A phenylalanine on a loop of the bifunctional AAC/APH from Finegoldia gave this site its character, offering an aromatic ring for a binder to close around. Against it sat a 68-residue minibinder, with a long loop between its two helices.

Target sequence: MNLKYNEILIRNASLEDAPNLLKWWNDGRVMEHAGFPLGLNTTDNKVIQNIKNHDMINNALLIIEYNKFPIGEMNYKKHDHKSVEIGIKICEEEYQNRGLGKIILSLLISELFSKGFEKIVLSTTVDNKRAHHVYEKLGFVNTEIKENSWTDQLGNIRSSVIYELIEENFNNKLTKLKEN

Starting binder: NDGVDEDNLSPELEAEFQAFLEGFLDHGRRQFGIEEDEESAVIDDADVRAWFVKIARQRRREARRRRQ

Folding the sequences together gives this model.
Amino acid sequence: MNLKYNEILIRNASLEDAPNLLKWWNDGRVMEHAGFPLGLNTTDNKVIQNIKNHDMINNALLIIEYNKFPIGEMNYKKHDHKSVEIGIKICEEEYQNRGLGKIILSLLISELFSKGFEKIVLSTTVDNKRAHHVYEKLGFVNTEIKENSWTDQLGNIRSSVIYELIEENFNNKLTKLKEN
Amino acid sequence: NDGVDEDNLSPELEAEFQAFLEGFLDHGRRQFGIEEDEESAVIDDADVRAWFVKIARQRRREARRRRQ
Repeated sequence: MNLKYNEILIRNASLEDAPNLLKWWNDGRVMEHAGFPLGLNTTDNKVIQNIKNHDMINNALLIIEYNKFPIGEMNYKKHDHKSVEIGIKICEEEYQNRGLGKIILSLLISELFSKGFEKIVLSTTVDNKRAHHVYEKLGFVNTEIKENSWTDQLGNIRSSVIYELIEENFNNKLTKLKEN
Repeated sequence: NDGVDEDNLSPELEAEFQAFLEGFLDHGRRQFGIEEDEESAVIDDADVRAWFVKIARQRRREARRRRQ
């Protein structure tokens, strides 16, 4: 994958990305909404094996770059020929809360629809208000609330929201790219 | 250990651990974009058990402090 827009690149992760992934996944500020407010406590070898086990077709681990600097990661996993689940983390703090999430998501979502997927799925915790705002602006619809369905690393009870997007509802923030 | 032995949980704590594990794995591991197996997992069940035991010990210490 090689998706470019201005300063942004979305590309496949490689083994050279293992140091950044290890840093991010062991950082509790990065991993809080995934349920790991203290970080994963994972190892270099486990990260390397995780990278190797993505086929980059049915499931992919992706790196987000801004001006050639890795700032975060994305993933997708096919559920079937028509449906795919995605995830995003902007891991570098200085790049958070700058409106980049909508642009980055639009870039990946456009590619997935162009590949013939009809439905894109994601989830987040109920209390992640910024994420809800971003997803709703892109046209995602809340299809399920899983209340009090899990307990995080610190023992806090958490709830999740499942969002779905179909192409007809997609508010693509990159529509100008297709005009030319 | 505050009455919580990681290698020998009471039946009540074992039931709590299984509920913790089930919900935690359903949500947390899905964040990594692959079907989980032991070879690709960045989180293992032993780590999850250790976190649960830490939570349980902390809760027992806090309960004991409130009675004093």

That phenylalanine, target F36, began in contact with binder F24, I43 and W51. All structures and binding effects described here were computed, not measured. Each mutant was made from, and compared with, the best design up to that point, which I call the baseline.

## Mutant 1: Q31L+F32Q

In the binder's first helix, Q31 lay against target A34 and F32 against target W25, M31 and L40, with backbone hydrogen bonds to N75 and H54, respectively. Next to the baseline, the Q31L+F32Q mutant was predicted to bind worse. L31 reached target A34, S123, T124 and W150, while Q32 met M31, A34 and F36 but left W25 and L40. An amide probably suited that greasy patch poorly, though the replacements were not separated.

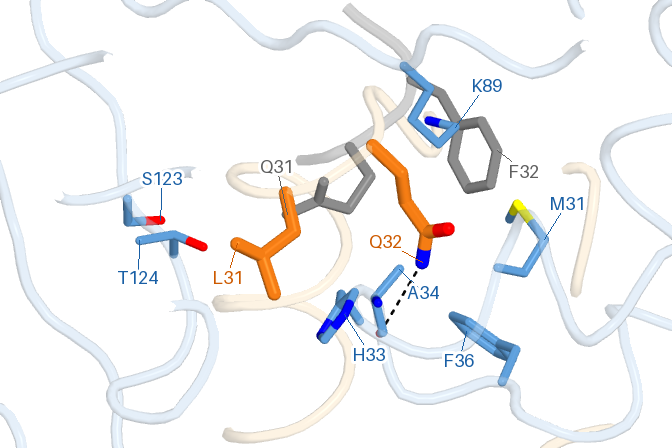
Q31L+F32Q near target M31, A34, F36 and S123, with the old binder overlaid on the new pose, old side chains gray, new ones orange and target residues blue. Only one of the repeated predictions is pictured each time, with dashes for its possible hydrogen bonds; only those that persist from model to model count as bonds in the text.

## Mutant 2: F32M+R59Y

Binder F32 covered target W25, M31 and L40, and R59, in the second helix, hydrogen-bonded to the backbone of target G155. Predicted binding after F32M+R59Y was much weaker. The binder could not be placed reliably, so I could neither read new contacts nor divide the loss between the replacements.

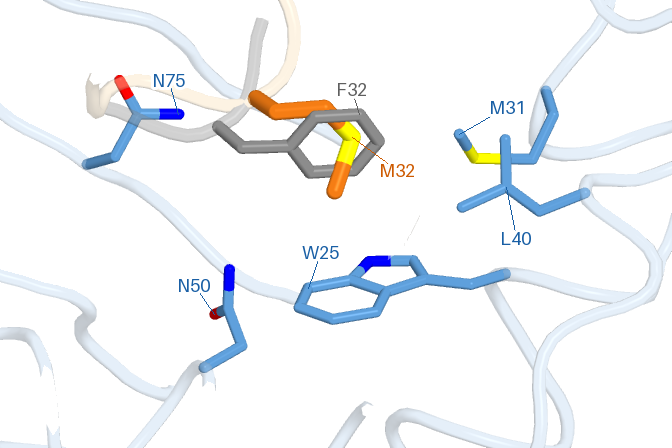
F32M with target W25, M31 and L40.

## Mutant 3: G33W

G33, in the binder's loop, only grazed target H54, N59 and the strand from N75 to K77. Against the baseline, G33W came out weaker in the prediction. The tryptophan found no lasting partner, the backbone hydrogen bonds of binder Q31 and F32 disappeared, and binder D26 lost its salt bridge to target K146. Glycine may have allowed a turn that a bulky residue could not follow.

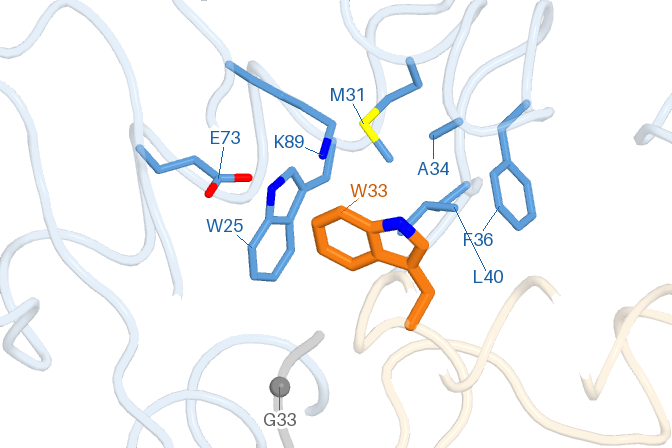
G33W near target W25, M31 and F36, with the old binder overlaid on the new pose.

## Mutant 4: V42Y

Further along the loop, binder V42 rested on target W25, L40 and N50 and made a backbone hydrogen bond to T42. The V42Y mutant was predicted to bind about as well as the baseline, and was not kept. The tyrosine merely brushed target L40, T42 and N50, but binder G33 and I34 gained backbone hydrogen bonds to target N59 and K77. The loop seemed to have traded one hold for another.

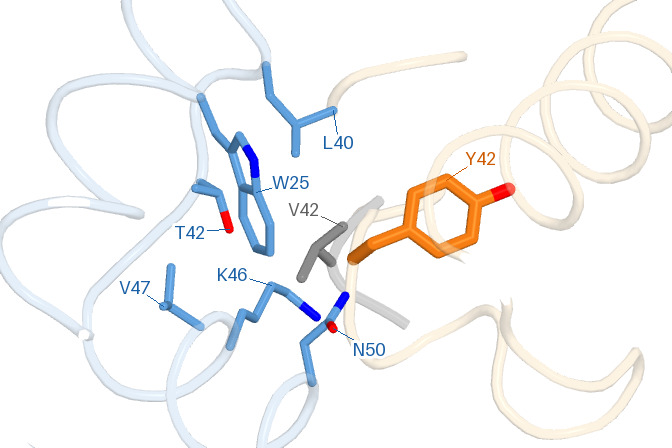
V42Y with target W25, L40, T42 and N50.

## Mutant 5: G28W

Binder G28, in the first helix, had no persistent contact with the target. Modelled binding after G28W was weaker. The indole reached target F36, but binder F32 lost its backbone hydrogen bond to target H54. So large a ring may have nudged the end of the helix out of position.

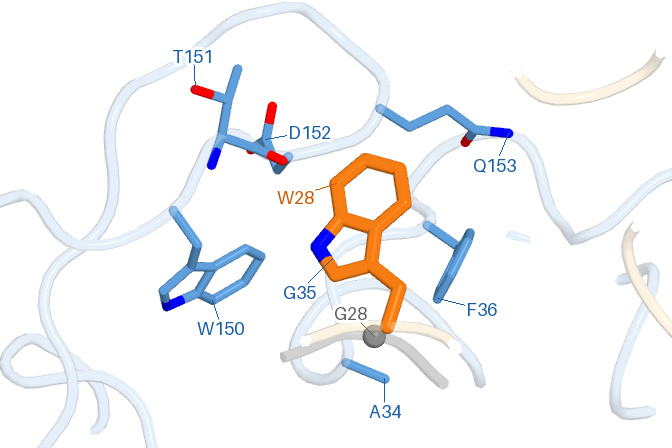
G28W with target F36, W150 and Q153.

## Mutant 6: R59F

This replacement removed the binder arginine that hydrogen-bonded to the backbone of target G155. Set against the baseline, R59F was computed to be weaker. No dependable pose emerged. Phenylalanine's side chain cannot donate that bond, a plausible cause that I had no structure to confirm.

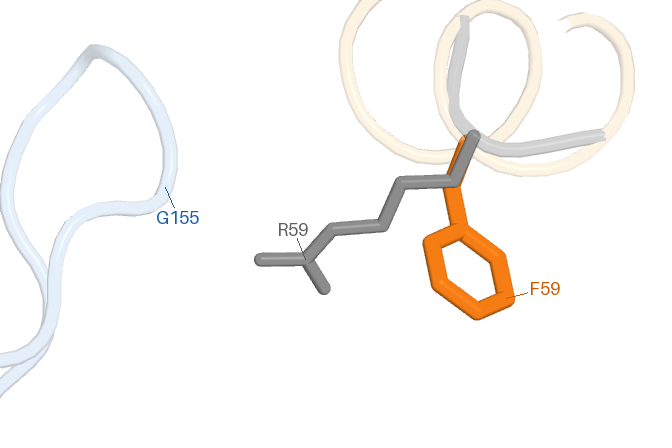
R59F near target G155, with the mutant overlaid on the earlier design's pose.

## Mutant 7: L21R+K54Q

Neither L21 in the binder's first helix nor K54 in its second held steadily to the target. Next to the baseline, the L21R+K54Q mutant was predicted to bind better, and both replacements were carried forward. The new side chains also stayed off the target. Elsewhere, binder D47 gained a hydrogen bond to target N41, while binder D26 lost its salt bridge to K146. The effect was presumably indirect, and the contacts did not tell me which replacement mattered.

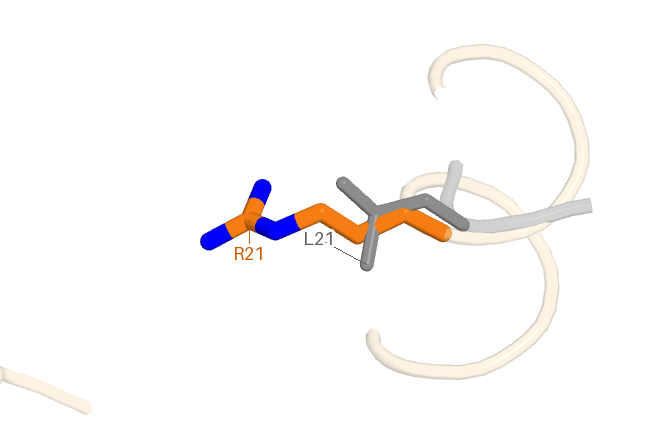
L21R, with no target residue near enough to draw.

## Mutant 8: H27S+D44W

Binder H27, in the first helix, leaned on target A34 and W150, and loop residue D44 formed a salt bridge with target K46. Computed binding after H27S+D44W was far weaker. The complex had no trustworthy pose. Losing a packing ring and a charge pair together could account for that, as could the added bulk of tryptophan.

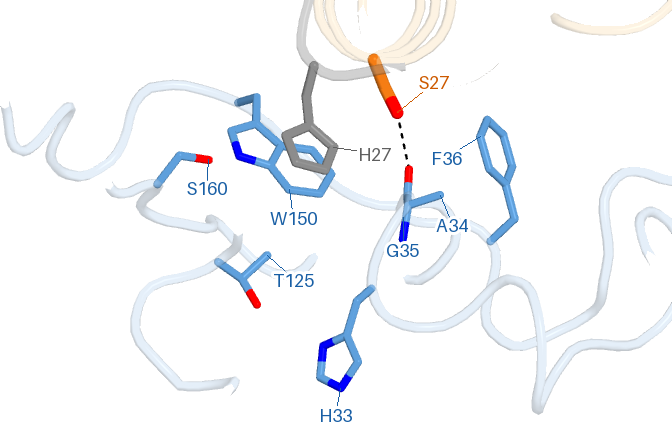
H27S with target A34, F36 and W150.

## Mutant 9: F20S

F20, earlier in the binder's first helix, lay over target T151. Compared with the baseline, F20S was much weaker in the prediction. Serine scarcely reached T151, and binder D47 exchanged its hydrogen bond to target N41 for a salt bridge to K46. The ring probably anchored this end of the helix, and may also have supported the binder's own fold.

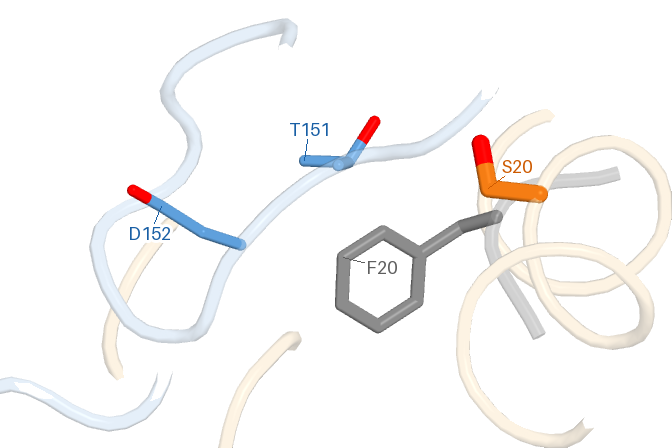
F20S with target T151 and D152.

## Mutant 10: H27L+V42L

Binder H27 touched target A34 and W150, while binder V42 sat among target W25, L40, K46 and N50. The H27L+V42L mutant and the baseline were predicted to bind about equally well, so the baseline stayed. L27 met target F36 and W150. L42 kept the valine's contacts and added target V47, although binder D44 lost its salt bridge. Both positions appeared to accept leucine, unless opposing effects cancelled.

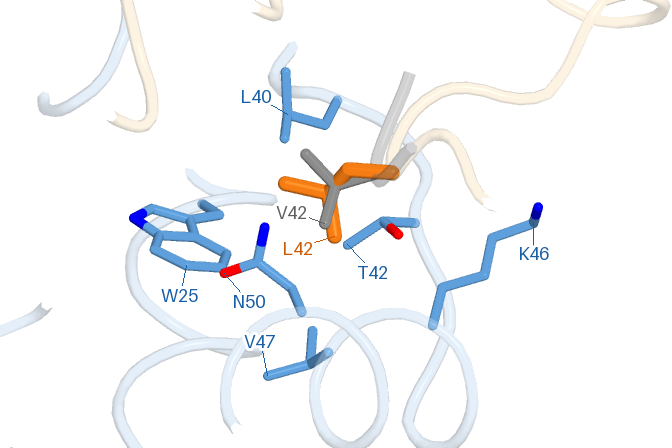
V42L with target W25, L40, V47 and N50.

## Mutant 11: F24E

In the first helix, binder F24 fitted between target F36, D152 and Q153. Predicted binding after F24E was weaker. The glutamate only skimmed target F36, T151 and D152. It gave up aromatic packing and brought a negative charge near an aspartate, and either could have been costly.

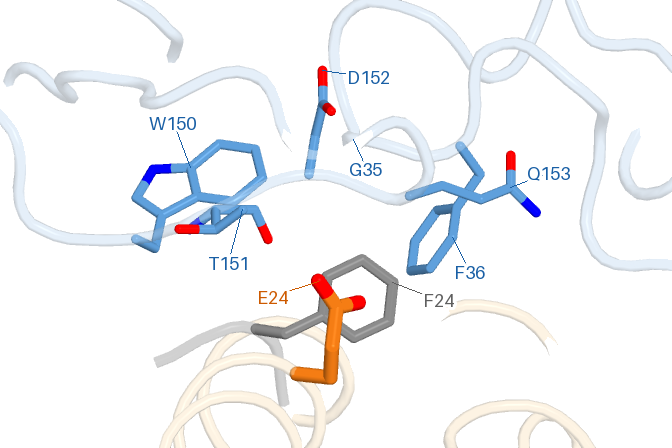
F24E with target F36, D152 and Q153.

## Mutant 12: F24W

Here the same binder phenylalanine, spanning target F36, D152 and Q153, became a larger aromatic. Against the baseline, F24W was computed to be far weaker. W24 retained only F36, and binder W51 came away from target Q153. I inferred that this space selected for shape as well as aromatic character.

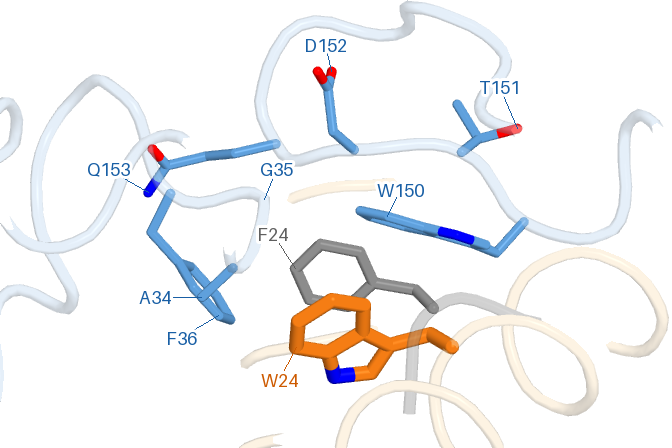
F24W with target F36, W150, D152 and Q153.

## Mutant 13: F24W+I34L

The same replacement of F24 was paired with one at binder I34, a loop residue resting on target H54 and N59. Next to the baseline, the F24W+I34L mutant was predicted to bind worse. W24 again held only target F36, and L34 made glancing contact with N50 and K77. The loss was smaller than with F24W alone, suggesting that I34L softened it, but the contacts did not show how.

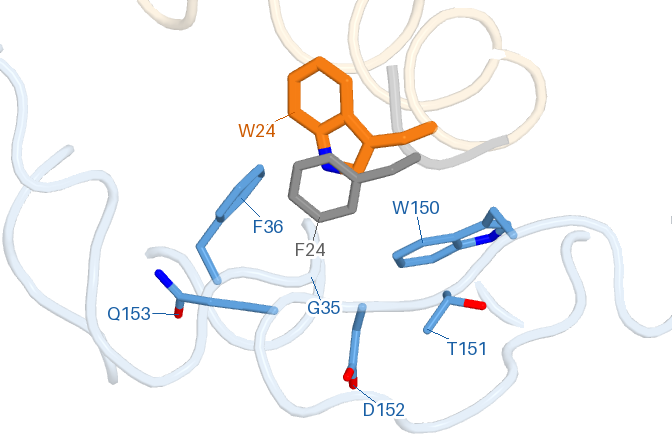
F24W in the double mutant, with target F36, W150 and Q153.

## Mutant 14: D37G

D37, in the binder's loop, had no regular partner on the target. Modelled binding after D37G was stronger, and this became the baseline. The glycine made no lasting contact either. However, binder R30 gained a hydrogen bond to target S123, and binder I34 left H54 and N59 for a backbone hydrogen bond to K77, which lost its salt bridge to binder E35. Greater flexibility, or less charge in an acidic stretch, may have let the loop settle differently.

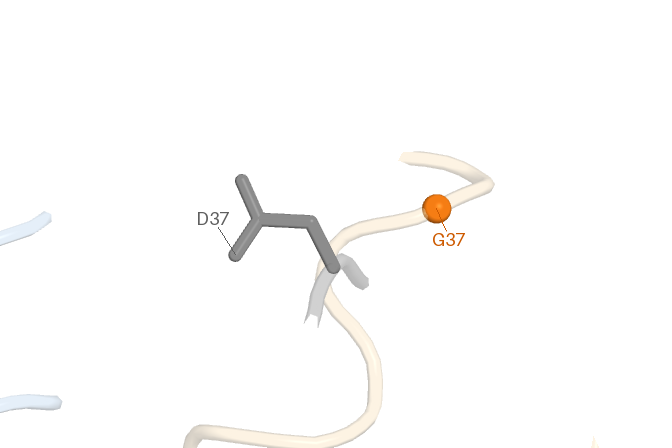
D37G, with no target residue near enough to draw.

## Mutant 15: G28A

Binder G28, still without a steady target contact, received a methyl group. Compared with the baseline, G28A was stronger in the prediction and was carried forward. The alanine nestled against target F36, and binder I43 gained contact with target L40. Tryptophan had also reached F36, so size was the likely difference: a methyl could fill the gap without crowding it. Alanine also favors a helix more than glycine does.

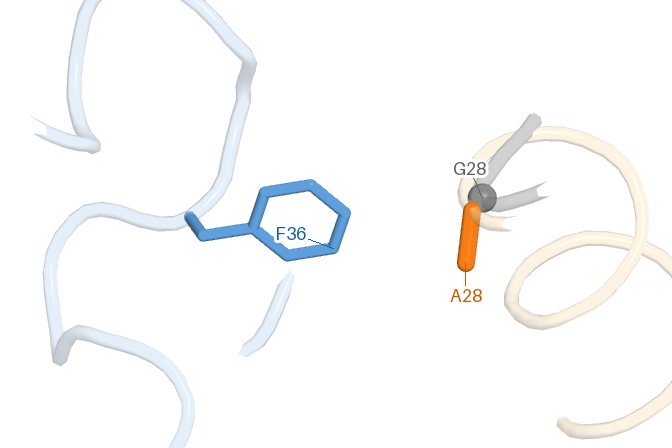
G28A with target F36.

## Mutant 16: I55N

I55, in the binder's second helix, lay along target L154 and G155. The I55N mutant was predicted to bind worse than the baseline. Asparagine kept those contacts and added a hydrogen bond to the backbone of target Q153. That bond probably did not repay the cost of stripping water from an amide and losing hydrophobic surface beside L154.

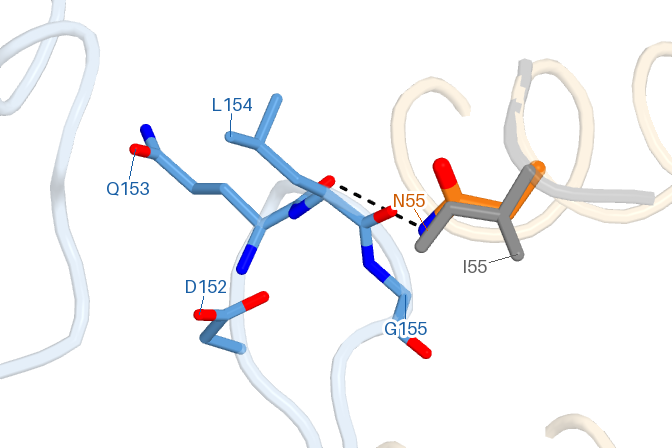
I55N with target Q153, L154 and G155.

## Mutant 17: V42T

In this baseline, binder V42 held the target through a backbone hydrogen bond to T42. Predicted binding after V42T was much weaker. Yet the new threonine kept that bond, touched target W25 and L40, and hydrogen-bonded to N50, so its own contacts did not explain the loss. Binder H27 and Q31 did leave target F36. Perhaps a hydroxyl so close to the backbone, unlike tyrosine's distant one, pulled the binder into a poorer position.

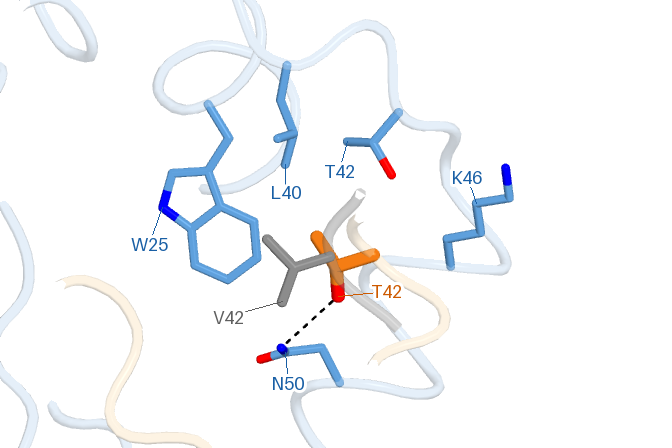
Binder V42T with target W25, L40, T42 and N50.

## Mutant 18: I34K

Binder I34 now made a backbone hydrogen bond to target K77. Against the baseline, I34K was computed to be far weaker. The lysine lay against target N53, H54 and N59, with a backbone hydrogen bond to H54. Meanwhile, binder H27 and A28 lost target F36, and F24 lost Q153. Repulsion from K77 may have redirected the loop and shifted the first helix with it.

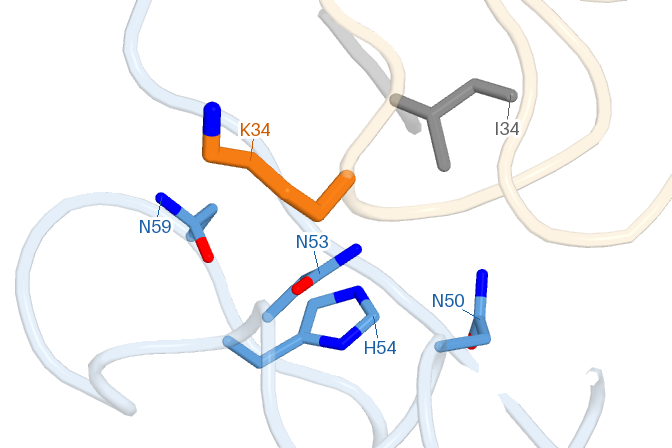
I34K with target N53, H54 and N59.

## The final design

The best design was mutant 15, carrying L21R+G28A+D37G+K54Q, and it was predicted to bind far better than the start, with a confidently modelled interface.

Final binder: NDGVDEDNLSPELEAEFQAFREGFLDHARRQFGIEEGEESAVIDDADVRAWFVQIARQRRREARRRRQ

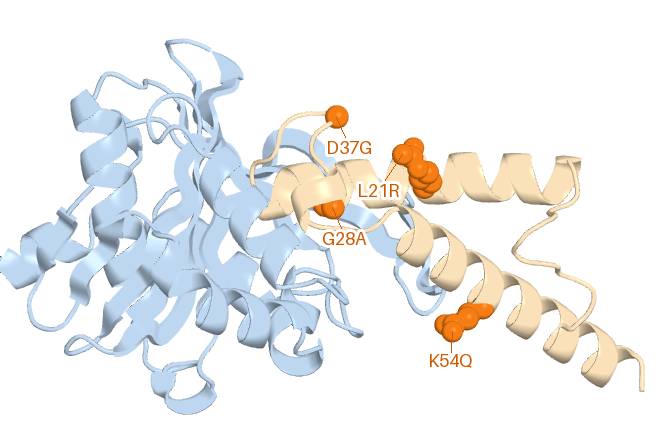
The whole final complex, with the target pale blue, the binder pale orange and side chains that differ from the start as orange spheres.

## What the target wanted

The predictions favored a closely fitted, largely nonpolar helix face around target F36. On the binder, that meant phenylalanine at 24 over glutamate or tryptophan, and alanine at 28 over glycine or tryptophan. F20 covered target T151 at one end, and F32 covered W25, M31 and L40 at the other, with H27 against F36 and W150 between them. Positions 27 and 32 were changed only in double mutants, so their preferences were less certain. In the second helix, hydrophobic I55 suited target L154, and arginine was preferred to phenylalanine at 59, although its hydrogen bond was absent from the final interface.

Polar contacts surrounded this core, joining binder R30 to target E85 and S123, E35 to K77, and D47 to N41. In the binder's loop, the predictions favored glycine at 33 and 37 and isoleucine over lysine at 34. Position 42 accepted valine, tyrosine or, alongside H27L, leucine. The changes to avoid were oversized rings at 24, 28 and 33, and small polar or charged side chains at 20, 24, 34, 42 and 55, even where they offered a new hydrogen bond.